Mutating a minibinder against a CENP-V/GFA domain-containing protein

The target was a CENP-V/GFA domain-containing protein from Alphaproteobacteria.

Target sequence: MTLKGHCLCGAVAFELEGPHNWVGHCHCESCRRGAGAAMVTFVGHPDGQWRWTGQEPSVYESSPGNRRGFCAKCGASVFYASDRYPGETHFHAALLEDPGAVTPSEIYHGDERLAWMPEDYPGCGKV

Starting binder sequence: GSLEERERELAQMFNEMIAEMMRMVREIAEENGMSEEERQAMTQYALREIWAMYEMMLEMLRAAA

Modelled complex:
Amino acid sequence: MTLKGHCLCGAVAFELEGPHNWVGHCHCESCRRGAGAAMVTFVGHPDGQWRWTGQEPSVYESSPGNRRGFCAKCGASVFYASDRYPGETHFHAALLEDPGAVTPSEIYHGDERLAWMPEDYPGCGKV
Amino acid sequence: GSLEERERELAQMFNEMIAEMMRMVREIAEENGMSEEERQAMTQYALREIWAMYEMMLEMLRAAA
Repeated sequence: MTLKGHCLCGAVAFELEGPHNWVGHCHCESCRRGAGAAMVTFVGHPDGQWRWTGQEPSVYESSPGNRRGFCAKCGASVFYASDRYPGETHFHAALLEDPGAVTPSEIYHGDERLAWMPEDYPGCGKV
Repeated sequence: GSLEERERELAQMFNEMIAEMMRMVREIAEENGMSEEERQAMTQYALREIWAMYEMMLEMLRAAA
């Protein structure tokens, strides 16, 4: 199975092959600030099973061992990776050409959820 | 179906298996008051085993085509 994704302008593009490790909603402050969003849905995918098919994103090291990729042309956030999750890259699920091809099943950092956001997400545990 | 279709179906079957494993890990962690580090370690161990199985089955599927 191949999932294709790209940034807003299309310059940064990627493909994910095979099954993914997880799909989840993250409420943490770092993810919110990194994307300018109330919550970020990620696909956690094993390294070696994905590739850049367009330009590679620019990388911001937010703290030691924590990296966020973005498109320098359009600003879209593309990935998060951390030394705490070795061998895995977290792609923004909303960048998939067919986001409905994945089903979120996990909630991360629900204690950092903004009060505006729902507490209950279909297929996931409670916040 | 085509080899491509069979590979897609295999990956989707493993997506479902992994999602079920993640639900079970979450339930176990909640019931036992496990730390996030403990939950993460259990998850990583299970993922390595499941991915090894996926790779083996993918190789067998391709060899049979």

All structures and binding effects here were computed, not measured.

The first candidate carried Q40L, which likely favored complex formation. On the binder's second helix, Gln40 had rested against the target's Tyr85, and leucine kept that partner. A nonpolar side chain plausibly suited the aromatic ring better than an amide did. This candidate became the template, meaning the best design so far, on which further mutations were made.

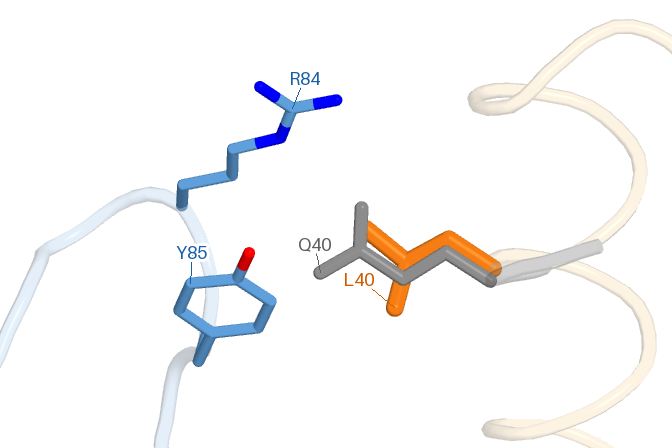
Q40L beside target Arg84 and Tyr85, with the old side chain in gray, the new one in orange and target residues in blue. Dashes in these pictures mark polar contacts in a single prediction; the text follows the consensus of the predictions, so the two can differ.

In the calculations, L47T appeared to compromise binding. Both leucine and threonine at this second-helix position touched the target's Asn21, so no partner was lost. The shorter side chain may have fitted these surroundings less well. The template kept Leu47.

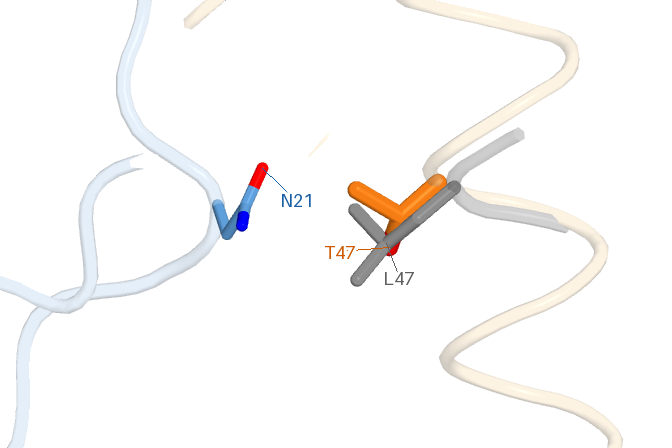
L47T next to target Asn21.

The A19G candidate was predicted to bind less strongly than the template. Ala19, on the binder's first helix, had only grazed the target's Ser105, and glycine made no lasting contact, although binder Leu40 picked up target Arg84. Glycine makes a helix more flexible, which may have mattered more than the lost touch. Ala19 stayed.

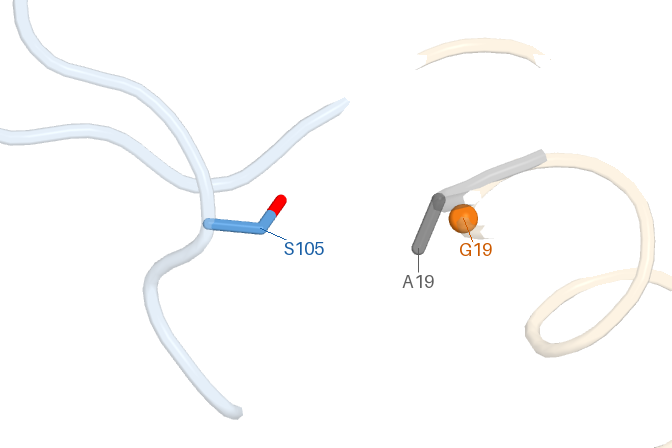
A19G near target Ser105.

Once R26M was introduced, the modelled interaction weakened sharply. Arg26 on the binder's first helix had formed a salt bridge with the target's Glu106, and the methionine version could not be placed reliably on the target. Methionine is long but uncharged, which suggested that reach alone could not replace the charge pair. The mutation was dropped.

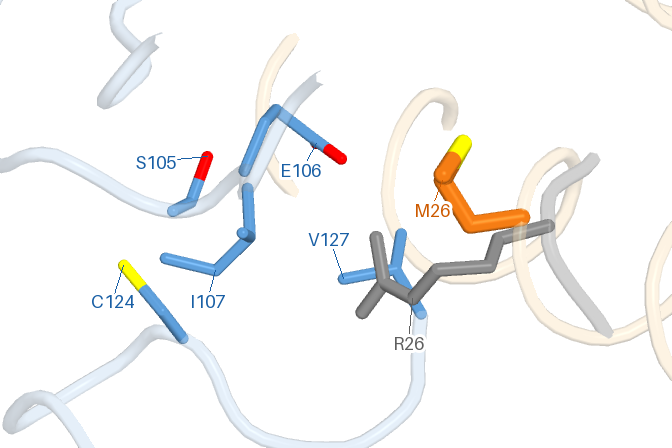
R26M with target Ser105, Glu106, Ile107, Cys124 and Val127.

Next came E7R, A11R and A19L together, and predicted binding worsened greatly. Along the binder's first helix, Glu7 had brushed target Met1, Ala11 had sat against target Met1 and Gly18, and Ala19 had brushed target Ser105. No dependable complex emerged. Arginine may have been too bulky for the close approach at position 11, but the three effects could not be separated, and none of the mutations was kept.

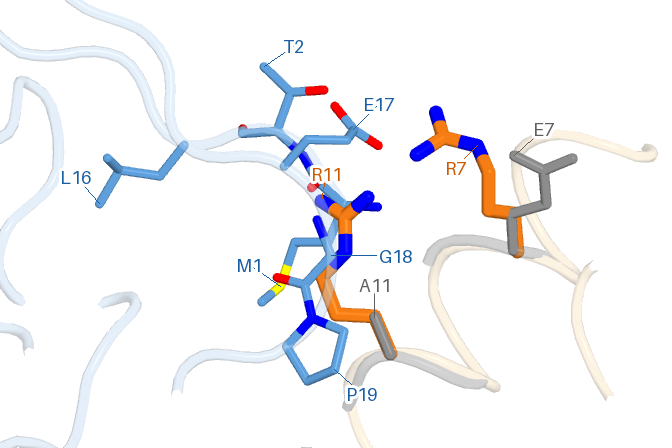
A11R and E7R laid onto the earlier design's pose, near target Met1, Glu17, Gly18 and Pro19.

The combination of N15L, R26H and L40Q likely disfavored complex formation by a wide margin. Binder Asn15 had lain against target Pro19 and His20 and hydrogen bonded to the His20 backbone, which a leucine side chain cannot do. The candidate also gave up the arginine paired with target Glu106 and undid the earlier gain at target Tyr85. Its binding position was uncertain, and the template stood.

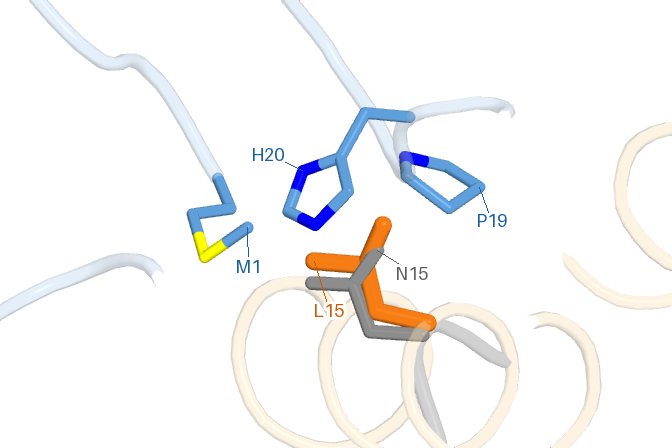
N15L superimposed on the earlier design's pose, with target Met1, Pro19 and His20.

By the computed comparison, E9R, M22R and I28Y together appeared neutral. Binder positions 9 and 28 had no stable target contact before or after. At position 22 on the first helix, arginine retained methionine's packing against target Trp22 and Glu106 and added a hydrogen bond to the backbone of target Asn21. Binder Arg26 also reached target Gly125. The added contacts brought no net advantage, so the template was unchanged.

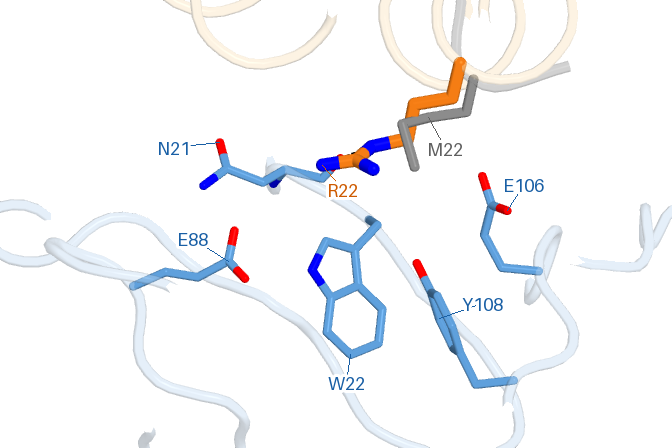
M22R among target Asn21, Trp22, Glu106 and Tyr108.

The R26N candidate was expected to bind far less strongly than the template. Asparagine still hydrogen bonded to the target's Glu106, but the salt bridge was gone. Taken with the methionine result, this suggested that the site wanted a positive charge on a long side chain. Arg26 was retained.

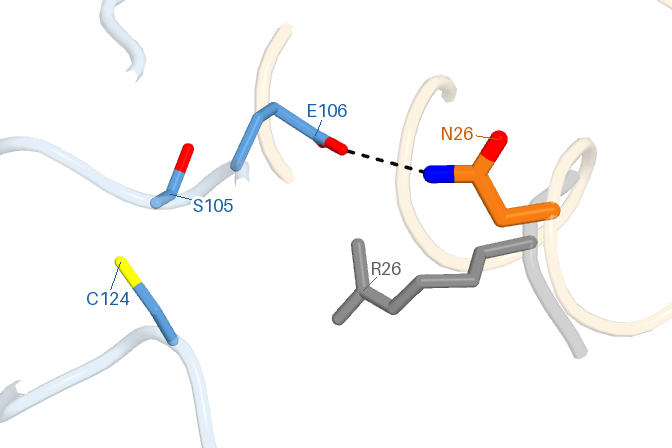
R26N beside target Ser105, Glu106 and Cys124.

With I18V, R26A and L40K in place, the computed interaction became much weaker, and no bound arrangement could be trusted. Binder Ile18, which had leaned on target Asn21, was shortened, the partner for target Glu106 was removed, and a charge replaced the leucine at target Tyr85. Losing Arg26 could have been enough, given the single mutations there, so this rejected candidate said little about the other two.

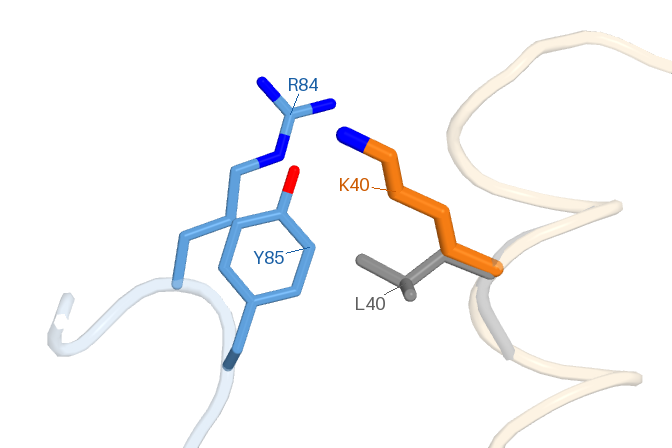
L40K laid onto the earlier design's pose, beside target Arg84 and Tyr85.

For L47S, the prediction was that binding worsened severely. Binder Leu47 had packed against target Asn21, whereas the serine candidate had no well-defined place on the target. Serine is smaller than threonine and cost more, consistent with this template needing some bulk at position 47. It was discarded.

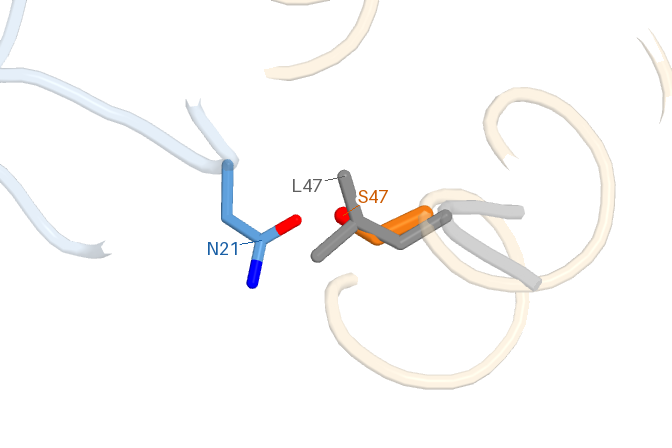
L47S next to target Asn21.

Together, M22R, L47T and W51Q likely favored complex formation, and strongly. Binder Arg22 stayed against target Trp22 and now made a salt bridge with Glu106 and a hydrogen bond to Tyr108. On the second helix, Trp51 had covered target Pro19, Pro46 and Gln49 and hydrogen bonded to Asn21. Gln51 kept the Pro46 contact and the Asn21 bond, and it formed a hydrogen bond to the Pro19 backbone. Binder Thr47 still touched target Asn21, binder Arg26 gained target Gly125 and Val127, and binder Leu40 gained target Arg84.

All three mutations entered the template. L47T had been unfavorable alone and M22R had been part of a neutral set, so their effects may have depended on context. Perhaps removing the large tryptophan let the helices settle differently, but W51Q was never tested alone and could not be given the credit.

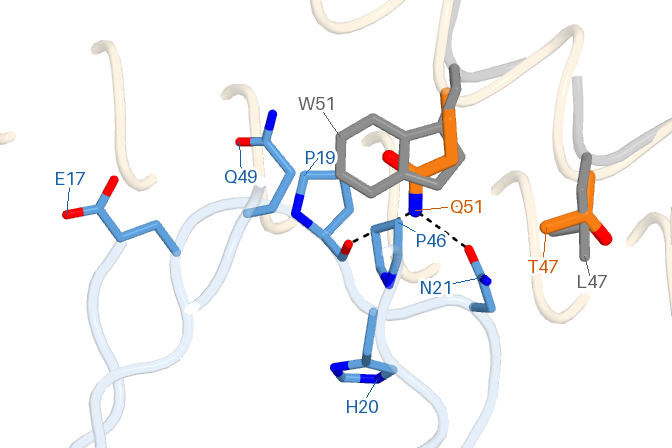
W51Q and L47T facing target Pro19, Asn21, Pro46 and Gln49.

According to the modelling, R22V compromised binding. Valine touched target Glu106 but lost the salt bridge, the bond to Tyr108 and the packing on Trp22. Contacts shifted elsewhere too: binder Glu36 gained a bond to the backbone of target His109, while binder Arg8, Arg26 and Leu40 let go of target Met1, Val127 and Arg84, respectively. Valine was probably too short for this site, and Arg22 stayed.

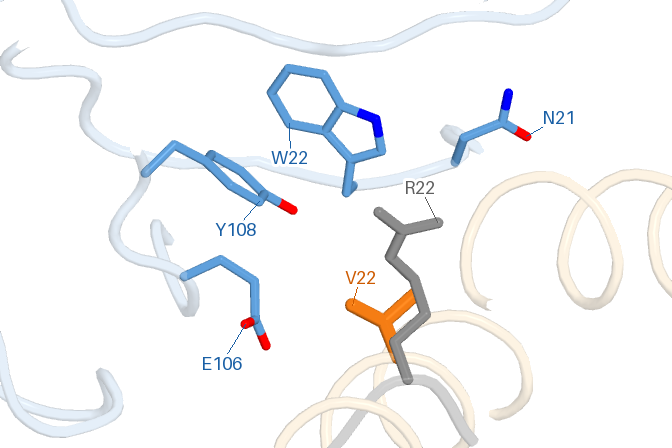
R22V with target Asn21, Trp22, Glu106 and Tyr108.

A candidate with R22I, R39L and E55H was predicted to bind about as strongly as the template. Like valine, Ile22 touched only target Glu106. On the second helix, Leu39 lost arginine's contact with target Val127, while His55 kept glutamate's hydrogen bond to target Gln49 and added packing there. Either the larger isoleucine or the accompanying mutations may have compensated, so arginine at 22 was not indispensable. The template remained as it was.

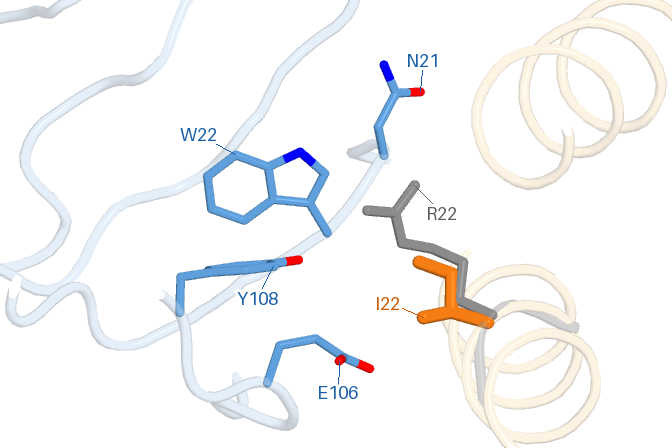
R22I with target Asn21, Trp22, Glu106 and Tyr108.

After I18Y, R39V and Q51L went in, the predicted interaction weakened drastically, leaving no credible docking arrangement. Binder Ile18 had contacted target Asn21, and binder Arg39 target Val127. Tyrosine might have crowded the first site, and leucine could not reproduce the hydrogen bonds from binder Gln51 to target Pro19 and Asn21. Neither explanation was tested separately, and the set was dropped.

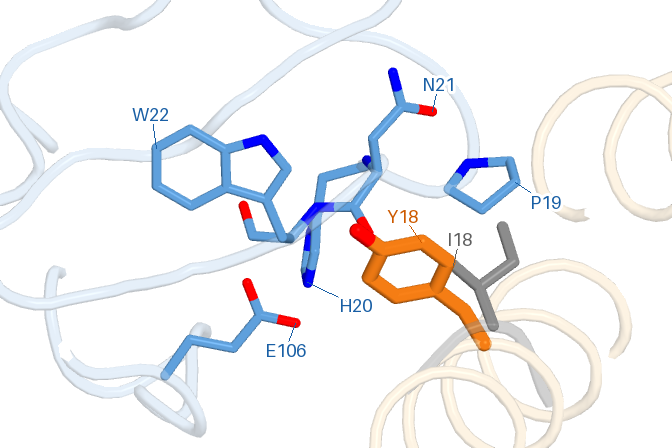
I18Y placed on the earlier design's pose, near target Pro19, His20, Asn21 and Trp22.

The next mutation was Q44W, and computed binding worsened. Gln44 on the binder's second helix had hydrogen bonded to the backbone of target Arg84. Tryptophan instead lay against target Pro86 and bonded to its backbone, while binder Leu40 lost both target Arg84 and Tyr85. The large ring apparently won its contacts at a neighbor's expense, and it was not kept.

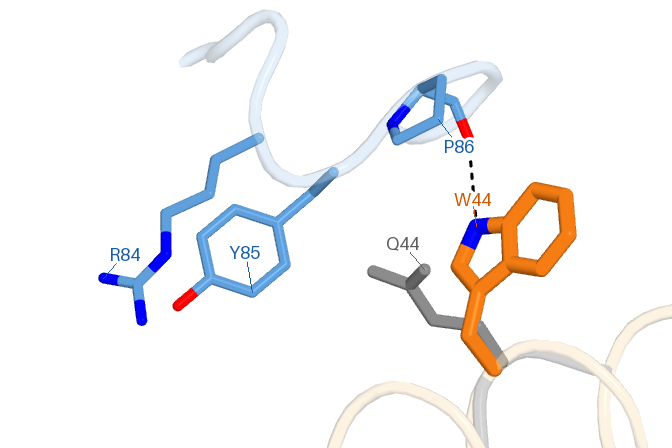
Q44W beside target Arg84, Tyr85 and Pro86.

Combining A11R, I18V and E36R likely disfavored complex formation heavily. Binder Ala11 had nestled against target Gly18, Ile18 against target Asn21, and Glu36 had formed a salt bridge with target Arg84. The new complex was too uncertain to interpret. Charge repulsion at 36, crowding at 11 and reduced packing at 18 were all possible causes. None of these mutations was carried forward.

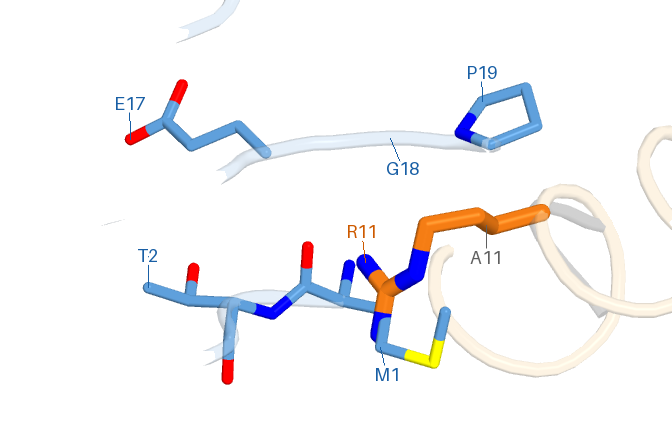
A11R overlaid on the earlier design's pose, near target Met1, Glu17, Gly18 and Pro19.

In the predictions, I50M appeared to boost binding. Neither residue at this second-helix position held a lasting contact with the target. Elsewhere, binder Asn15 gained a hydrogen bond to target His20, and binder Arg26 packed against target Glu106 while leaving Gly125. The contacts offered no direct explanation, though a change in the binder's own packing was possible. Met50 joined the template.

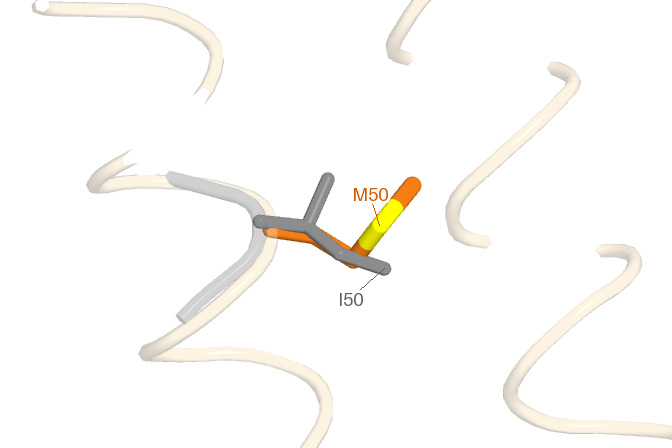
I50M, with no target residue close enough to be drawn.

The candidate carrying N15D, L40E and E55R was modelled as binding less strongly than the template. Asp15 kept the bond to the backbone of target His20 and touched Met1, but lost its other His20 contacts. Glu40 held target Tyr85 but lost Arg84, despite their opposite charges, and binder Arg26 left target Val127. A hydrogen bond from Arg55 to target Gln49 and a salt bridge from binder Arg62 to target Glu17 apparently did not make up the difference, so the set was rejected.

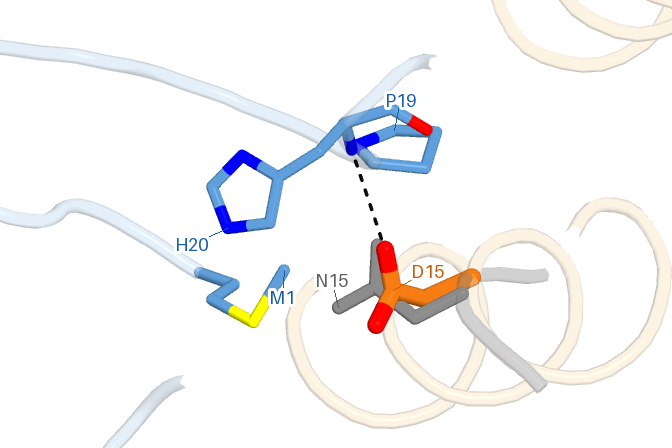
N15D near target Met1, Pro19 and His20.

As for R8V, predicted binding held. Both arginine and valine at this first-helix position lay against the target's Met1, suggesting that the contact did not depend on charge. With nothing gained, the template kept Arg8.

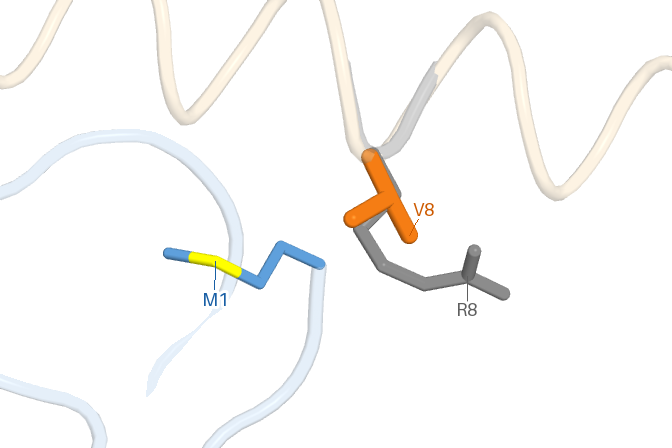
R8V beside target Met1.

The best design overall was the I50M candidate, which also carried Q40L, M22R, L47T and W51Q. It was predicted to bind far better than the starting binder, with a confidently modelled interface.

Final binder sequence: GSLEERERELAQMFNEMIAEMRRMVREIAEENGMSEEERLAMTQYATREMQAMYEMMLEMLRAAA

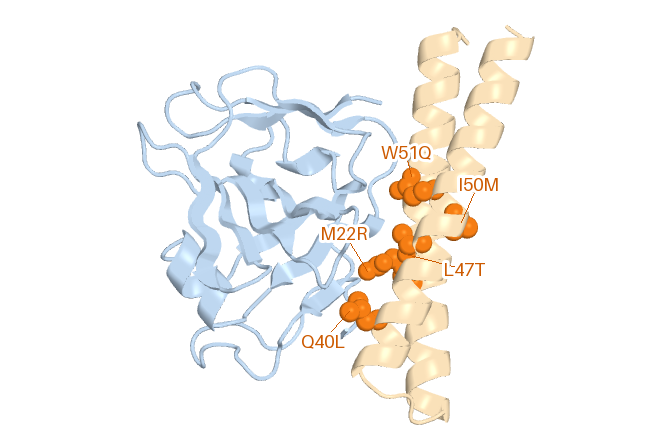
The whole final complex, with the target in pale blue, the binder in pale orange and side chains that differ from the start as orange spheres.

The predictions most clearly favored arginine at binder position 26, paired with target Glu106. Arginine at 22, reaching target Trp22, Glu106 and Tyr108, was preferred to valine, although isoleucine was tolerated in one combination. Along target Gly18 to Asn21, the favored binder offered a small Ala11, packing from Phe14, Ile18 and Tyr54, and hydrogen-bonding amides at Asn15 and Gln51, though none of these was varied alone. Thr47 was favored only alongside Arg22 and Gln51. At target Arg84 and Tyr85, the models preferred a nonpolar Leu40 with a backbone-bonding Gln44 on the binder, and away from direct contact they preferred Met50.

The predictions argued against replacing binder Arg26, and against glycine at 19, valine at 22, tryptophan at 44 or serine at 47. Arginine at 11 and substitutions at 15 or 18 occurred only in unfavorable combinations, which made them suspects rather than established causes.